Scientist: This site on a bacterial peptidyl-prolyl cis-trans isomerase mixes aromatic and aliphatic side chains with charged ones. How can an antibody Fv cover the greasy parts while giving polar groups partners to replace the water they lose?

The target sequence is: MSTDNVDELQVIDHTQGEGDEAVSGKSIVVHYSGWLYDEVGTDNKGSKFDSSLDRNDPFSFVLGAGMVIKGWDQGFAGMKVGGKRTLIIPADMGYGAAGAGGVIPPNATLVFEVELLEVRG

The starting Fv is: VH: QVQLKQSGPGLVQPGGSLSITCTVSGFSLDYGSTHWVRQSPGKGLEWLGVIFASDSKLYNTPFTSRLSINKDNSKSQVFFKMNSLQSNDTAIYYCARIEYFFGRARLYWGQGTLVTVSA VL: DIQMTQSPVILSVSPGERVSFSCRASQSVYNNLHWYQQRTNGSPRLLIKYTSTSLSGIPSRFSGSGSGTDFTLSINSVESEDIADYYCQQTIEFPYTFGAGTKLELK

Backbone model:
Amino acid sequence: MSTDNVDELQVIDHTQGEGDEAVSGKSIVVHYSGWLYDEVGTDNKGSKFDSSLDRNDPFSFVLGAGMVIKGWDQGFAGMKVGGKRTLIIPADMGYGAAGAGGVIPPNATLVFEVELLEVRG
Amino acid sequence: QVQLKQSGPGLVQPGGSLSITCTVSGFSLDYGSTHWVRQSPGKGLEWLGVIFASDSKLYNTPFTSRLSINKDNSKSQVFFKMNSLQSNDTAIYYCARIEYFFGRARLYWGQGTLVTVSA
Amino acid sequence: DIQMTQSPVILSVSPGERVSFSCRASQSVYNNLHWYQQRTNGSPRLLIKYTSTSLSGIPSRFSGSGSGTDFTLSINSVESEDIADYYCQQTIEFPYTFGAGTKLELK
């Protein structure tokens, strides 16, 4: 049962960046690590399902375009290059009832640690 | 399994319009993005535009005035429409889907639609 | 827009030889560089994604390398079925762009 008390996006800043700001419509380059939410886990982290850091493989997307899950489109907004955040993403801003690829179960809340590397045109 | 089926080949007169339907199976249009690419003898592979799950759209600059991409999630269909075709628009038009699993993408191509603009 | 330059235009080789295809981006694309194969009358087929990651079912003789602006696709022992056009594509930013392609011919 995925009943947790996370019903809205939580954005927790760890490092304020000093570089360019991530604004809607811009392509941004990021690092991320993702876990399933665990109410009793350390830092609410359950099973890790992916990390761009583990692959040394920065990811890029157009912010606010719906290219990625809603929690990312909203959660990266306003970050500056060099910034780091934790995003706790409820299922309706993630992969919802459908889940994803057999790795994200239905109705899963997600935890991401993210870093903004670059803002591009 | 994701599959993309495109509507059949097209013959268009100069100045006419092109419509192609891409039917997606094995994946929800509530996620990912659908891209359109064409391949012509004169310009090779050209990215034309994209529609995202959010219904946001981006078009390559040369096509912004005559390209429209729409979708109907309930029918799992993406619609490509281009107006004012000329002979140099003769090409094979492809829909392609990107299914993001976070920062990793799986890419699927439709079979292509040959569009001929007769002089 | 990011320009993708492929060289050479044509590679003519004998079966069993090693070949390399070059792709240069006008700006850094990090590892967001993909390689496609297109045989005569075929659709583009993704071979290598993100510089060096081979797709399922791609023969091990294909490999990709590089970073930033300079990228290479290699076939370590060319086979007759490898006769095709080869394209690179960047996906770091819109508009996505492709190289003009390199044609592989066997002699």

Colleague: We can follow that through successive edits, each step building on the current lead. Every structure and outcome here is computed by a predictive model, and none comes from a binding measurement. Numbering runs sequentially along each chain, not by an antibody convention.

Scientist: The first step edits heavy-chain CDR-H2: F to Y at position 52 and S to M at position 56. What happens?

Colleague: It scores far below the starting design. Heavy-chain F52 originally rests against target A65, G66 and M67, and heavy-chain S56 against A65. The edited Fv has no reliable placement, so contacts cannot tell us which edit is responsible.

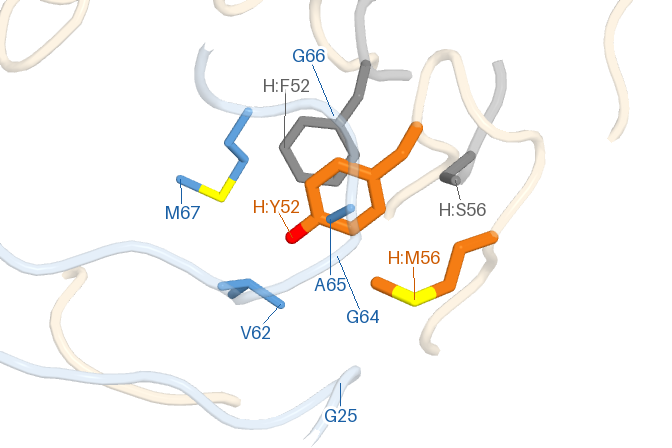
Heavy-chain F to Y at position 52 and S to M at position 56, with old side chains gray, new ones orange, and target residues including A65, G66 and M67 blue. Each close-up shows one of several predicted models, with close polar atoms joined by dashes; some don't hold up in repeat predictions, and the text doesn't count them.

Scientist: What about heavy-chain Y to Q at position 31 and G to Y at position 32, with light-chain E to D at position 93?

Colleague: That also scores far below the start. Beforehand, heavy-chain Y31 in CDR-H1 lies against target Y95, heavy-chain G32 grazes target G66, and light-chain E93 in CDR-L3 forms a salt bridge with target R120. The new pose is too uncertain to interpret.

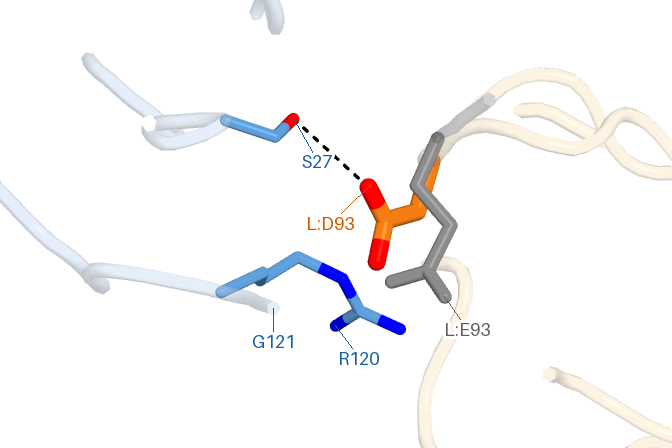
Light-chain E to D at position 93, with target S27, R120 and G121.

Scientist: And heavy-chain F to Y at position 52 with light-chain N to K at position 31?

Colleague: Again the design scores far below the start, without a trustworthy pose. Light-chain N31 in CDR-L1 originally hydrogen-bonds to target D57. Tyrosine at heavy-chain 52 recurs here, so its hydroxyl may suit that largely nonpolar patch poorly, though it is never tested alone.

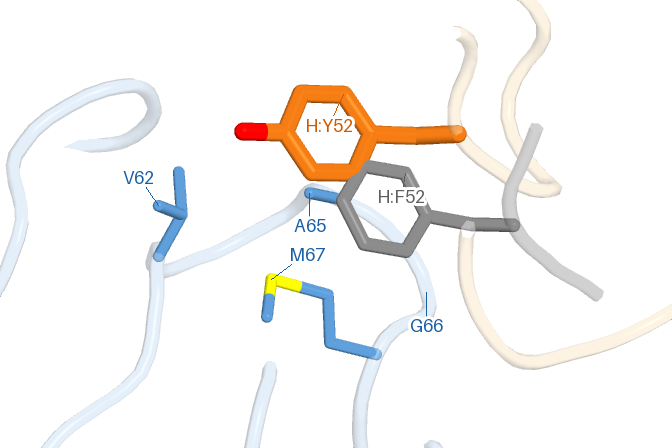
Heavy-chain F to Y at position 52, with target V62, A65, G66 and M67.

Scientist: Next come heavy-chain Y to R at position 31 and S to M at position 56.

Colleague: This scores above the start and becomes the current lead. Heavy-chain R31 keeps the contact with target Y95, while the longer M56 reaches target G25 as well as A65. Heavy-chain G32 gains a backbone-to-backbone hydrogen bond with target G66, although light-chain Q27 loses its bond to target R120. A closer fit around the target's A65 loop may explain the gain, but neither edit can claim it alone.

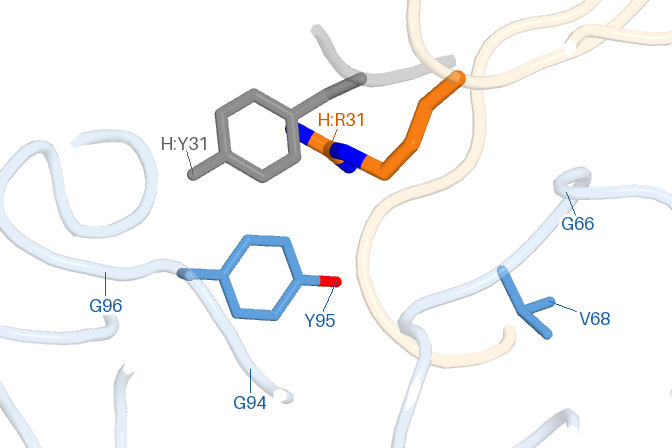
Heavy-chain Y to R at position 31, with target G66, V68 and Y95.

Scientist: What of heavy-chain G to F at position 32, F to G at position 101 and F to P at position 102?

Colleague: They score far below the current lead, with no dependable pose. In the lead's CDR-H3, heavy-chain F101 only brushes target Y95, but F102 nestles among target Y32, F49, D50, Y95, V103 and I104. Proline removes that aromatic ring and constrains the backbone, while phenylalanine at heavy-chain 32 might disturb the bond to target G66.

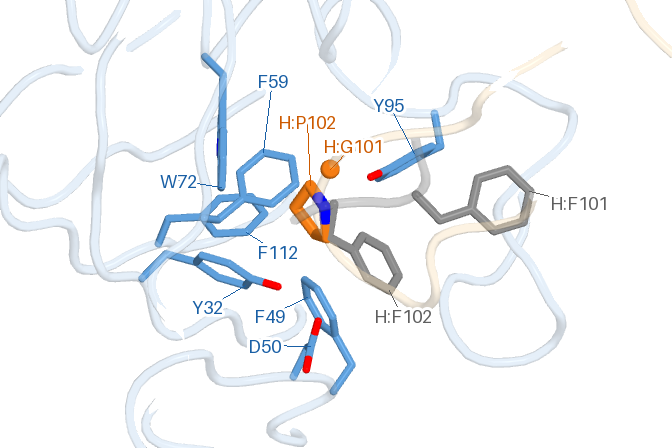
Heavy-chain F to G at position 101 and F to P at position 102, with target Y32, F49 and Y95.

Scientist: Suppose the heavy chain takes M to Y at position 56 and F to L at position 102.

Colleague: The result scores below the current lead. Heavy-chain Y56 keeps target G25 but loses A65. Heavy-chain L102 retains only target V103 and I104, and neighboring heavy-chain G103 loses its backbone bond to target Y32. Leucine may be too short for this pocket, though the other edit could contribute.

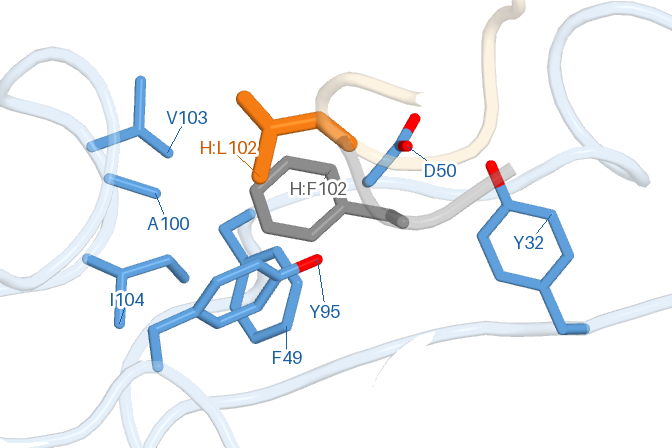
Heavy-chain F to L at position 102, with target Y32, F49, Y95, V103 and I104.

Scientist: How about heavy-chain G to Y at position 103, with light-chain Q to W at position 27 and I to Y at position 92?

Colleague: That step scores below the current lead. Heavy-chain Y103 lies against target Y32, D50 and R55, while heavy-chain R104 loses its salt bridge to D50. Light-chain Y92 trades backbone bonds with target S27 and S60 for bonds with E118 and R120, and light-chain W27 loses glutamine's faint touch on R120. The new contacts apparently do not repay those lost.

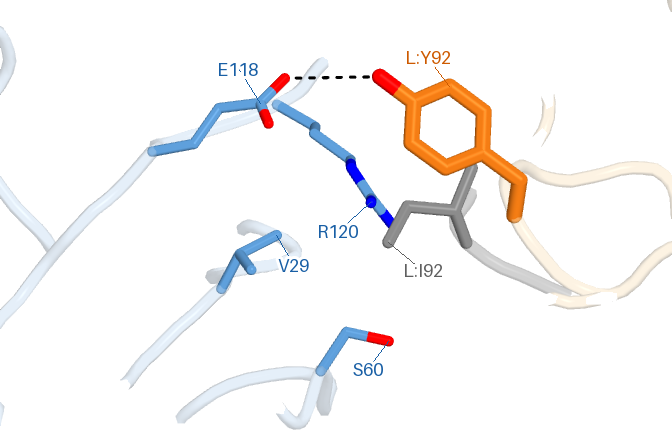
Light-chain I to Y at position 92, with target V29, S60, E118 and R120.

Scientist: And heavy-chain F to M at position 102 with light-chain Q to W at position 27?

Colleague: It scores about level with the current lead, which stays. Heavy-chain M102 keeps target Y95, V103 and I104 but gives up Y32, F49 and D50, and light-chain W27 merely skims target R120. Heavy-chain Y100 gains contacts with target S60, F61 and V68, perhaps offsetting the losses.

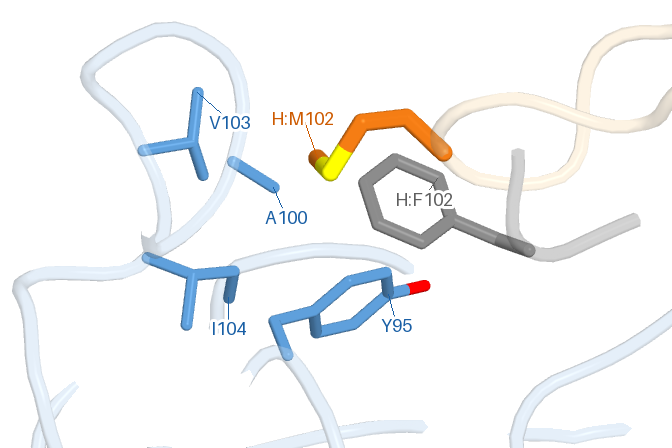
Heavy-chain F to M at position 102, with the old binder overlaid on the new pose, beside target Y95, V103 and I104.

Scientist: What do light-chain V to I at position 29 and E to D at position 93 do?

Colleague: Together they score above the current lead, and both are carried forward. Light-chain position 29 in CDR-L1 has no stable target contact either way, and the shorter D93 keeps the salt bridge to target R120. Light-chain Q27 regains its hydrogen bond to R120, which suggests a subtle loop adjustment, but the contacts explain little more.

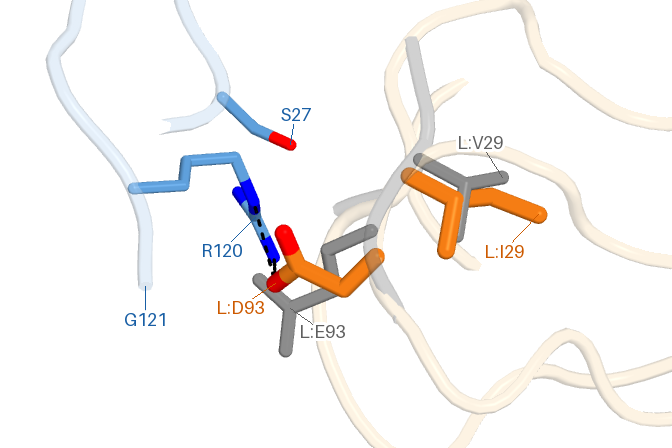
Light-chain V to I at position 29 and E to D at position 93, with target S27, R120 and G121.

Scientist: Then heavy-chain F to W at position 52 with light-chain D to L at position 93?

Colleague: This pair scores far below the current lead. Heavy-chain W52 meets the same target V62, A65 and M67. Light-chain L93 still touches target R120 but cannot pair with its charge, and light-chain Q27 and S28 lose their bonds to it. Losing that polar network is a plausible cause, although tryptophan's bulk may matter too.

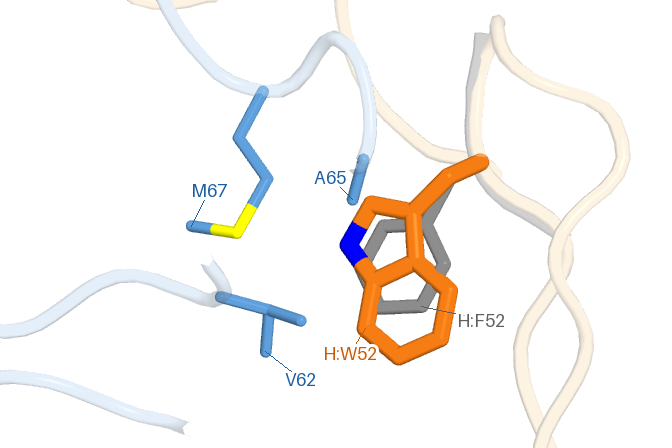
Heavy-chain F to W at position 52, with target V62, A65 and M67.

Scientist: What follows from heavy-chain L to F at position 58, with light-chain S to L at position 54 and L to D at position 55?

Colleague: The design scores above the current lead and replaces it. Heavy-chain F58 in CDR-H2 just reaches target G25, while the light-chain CDR-L2 positions have no lasting target contact before or after. Elsewhere, heavy-chain S33 and I98 settle against target M67 and heavy-chain Y100 bonds to the target S60 backbone, though heavy-chain F102 loses its bond to target Y95. The benefit seems indirect and cannot be assigned to one edit.

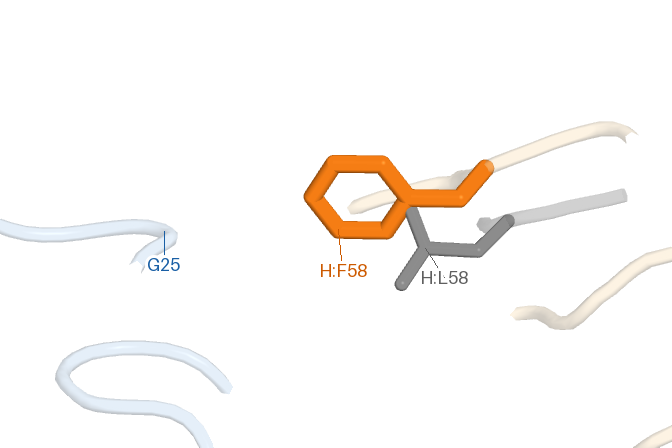
Heavy-chain L to F at position 58, with target G25.

Scientist: Now take heavy-chain G to Y at position 32 and F to G at position 101.

Colleague: That scores far below the current lead, and its placement is uncertain. In the lead, heavy-chain G32 bonds to the target G66 backbone and heavy-chain F101 covers target A100 and G101. Crowding the former site or uncovering the latter could each be costly.

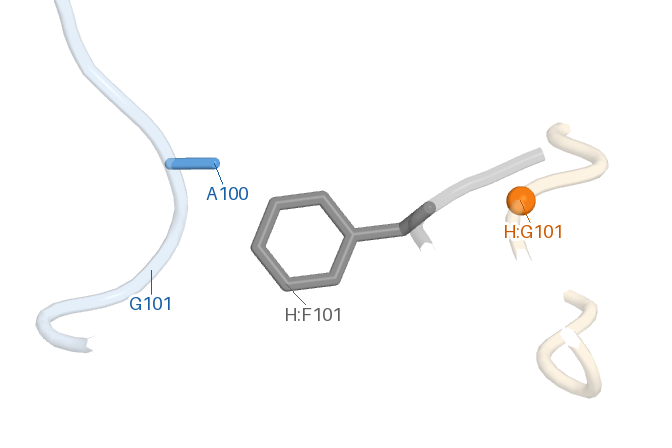
Heavy-chain F to G at position 101, with target A100 and G101.

Scientist: How does heavy-chain Y to F at position 100 fare with light-chain Q to E at position 27 and Y to E at position 30?

Colleague: It scores below the current lead. Lacking the hydroxyl, heavy-chain F100 loses the bond to target S60, and its F61 contact also goes. Light-chain E27 finds no steady partner. Light-chain E30 gains a salt bridge to target R120, but abandons target V29 and P58 and puts negative charge beside E118, tyrosine's former hydrogen-bond partner. That repulsion probably adds to the cost.

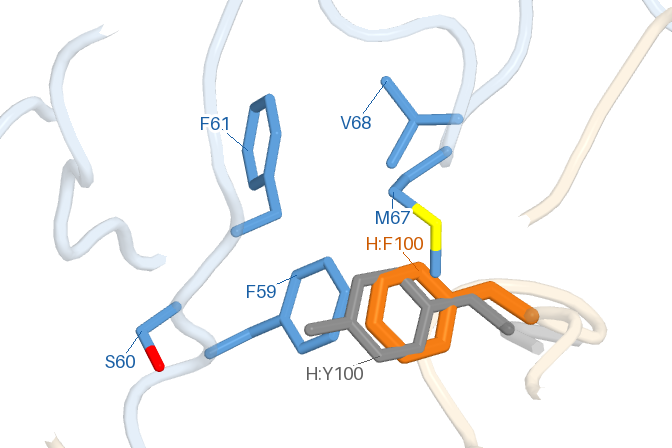
Heavy-chain Y to F at position 100, with target F59, S60, F61, M67 and V68.

Scientist: What about heavy-chain S to D at position 33 and light-chain I to H at position 92?

Colleague: They score far below the current lead. Heavy-chain D33 hardly reaches target M67, where serine sat snugly, and heavy-chain I98 and Y100 lose contacts too. Light-chain H92 bonds to target R120 but gives up S27 and S60. A carboxylate beside nonpolar M67 is plausibly unfavorable, though the edits are not separated.

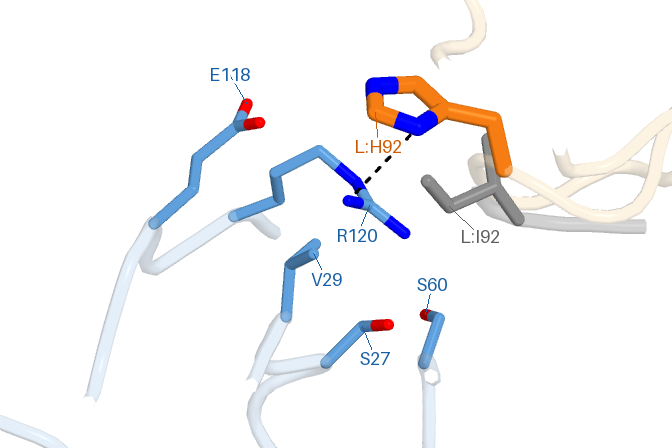
Light-chain I to H at position 92, with target S27, S60, E118 and R120.

Scientist: And light-chain I to H at position 92 with heavy-chain G to I at position 32?

Colleague: This too scores far below the current lead. Heavy-chain I32 loses the backbone bond to target G66, and heavy-chain S33 and I98 leave target M67. Light-chain H92 bonds to target S60 and R120 but not S27. Either edit could be shifting the Fv off the M67 patch.

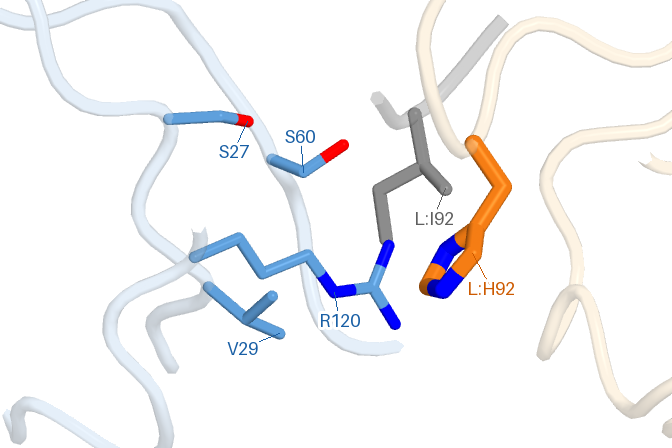
Light-chain I to H at position 92, with target S27, V29, S60 and R120.

Scientist: What happens with heavy-chain S to L at position 54 and G to Y at position 103?

Colleague: It scores about even with the current lead, so neither edit is kept. Heavy-chain L54 retains the backbone-to-backbone bond with target A65, loses serine's side-chain bond and adds contact with G66. Where glycine made only glancing contact, heavy-chain Y103 meets target Y32, F59, W72 and F112 and hydrogen-bonds to W72. The contacts do not explain why this brings no gain.

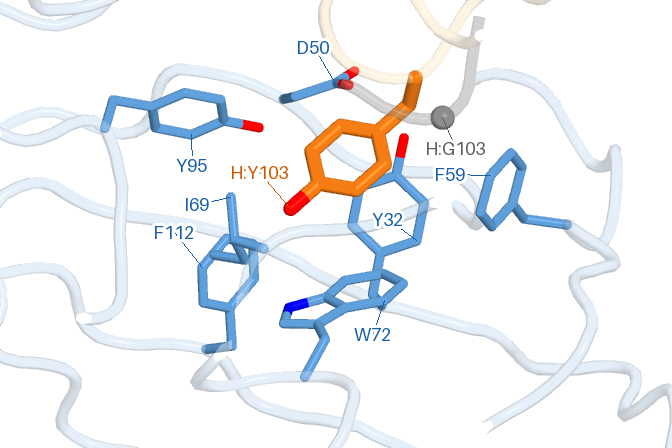
Heavy-chain G to Y at position 103, with target Y32, F59, W72 and F112.

Scientist: Which design comes out best overall?

Colleague: The lead from step eleven, which scores far above the start and has a confidently predicted interface. It carries heavy-chain R31, M56 and F58, and light-chain I29, L54, D55 and D93.

Its sequence is: VH: QVQLKQSGPGLVQPGGSLSITCTVSGFSLDRGSTHWVRQSPGKGLEWLGVIFASDMKFYNTPFTSRLSINKDNSKSQVFFKMNSLQSNDTAIYYCARIEYFFGRARLYWGQGTLVTVSA VL: DIQMTQSPVILSVSPGERVSFSCRASQSIYNNLHWYQQRTNGSPRLLIKYTSTLDSGIPSRFSGSGSGTDFTLSINSVESEDIADYYCQQTIDFPYTFGAGTKLELK

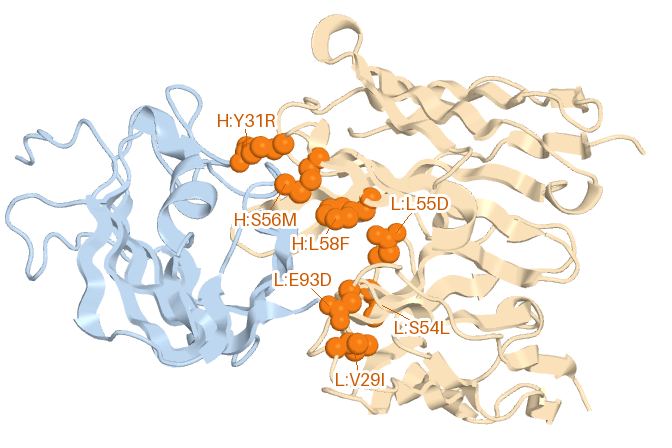
The whole final complex, with the target pale blue, the binder pale orange and side chains that differ from the start as orange spheres.

Scientist: So what does this target want from a binder?

Colleague: The predictions favor an aromatic heavy-chain CDR-H3: Y100 against target F59, F61, M67 and V68 with its hydroxyl bonded to S60, F101 over target A100 and G101, and F102 among target F49, Y95, V103 and I104, where methionine also seems tolerated. Around target A65 to M67, they favor small heavy-chain G32 and S33 alongside nonpolar F52 and M56, with heavy-chain R31 reaching target Y95.

On the light chain, they favor Y30 bonding to target E118, N31 to target D57, I92 with its backbone bonded to target S27, and an acid at position 93 for target R120.

They disfavor bulk at heavy-chain 32, tyrosine or tryptophan at heavy-chain 52, glycine at heavy-chain 101, leucine or proline at heavy-chain 102, rings at light-chain 92, and negative charge beside target M67 or E118. Each of those edits comes bundled with others, so these cautions remain inferences.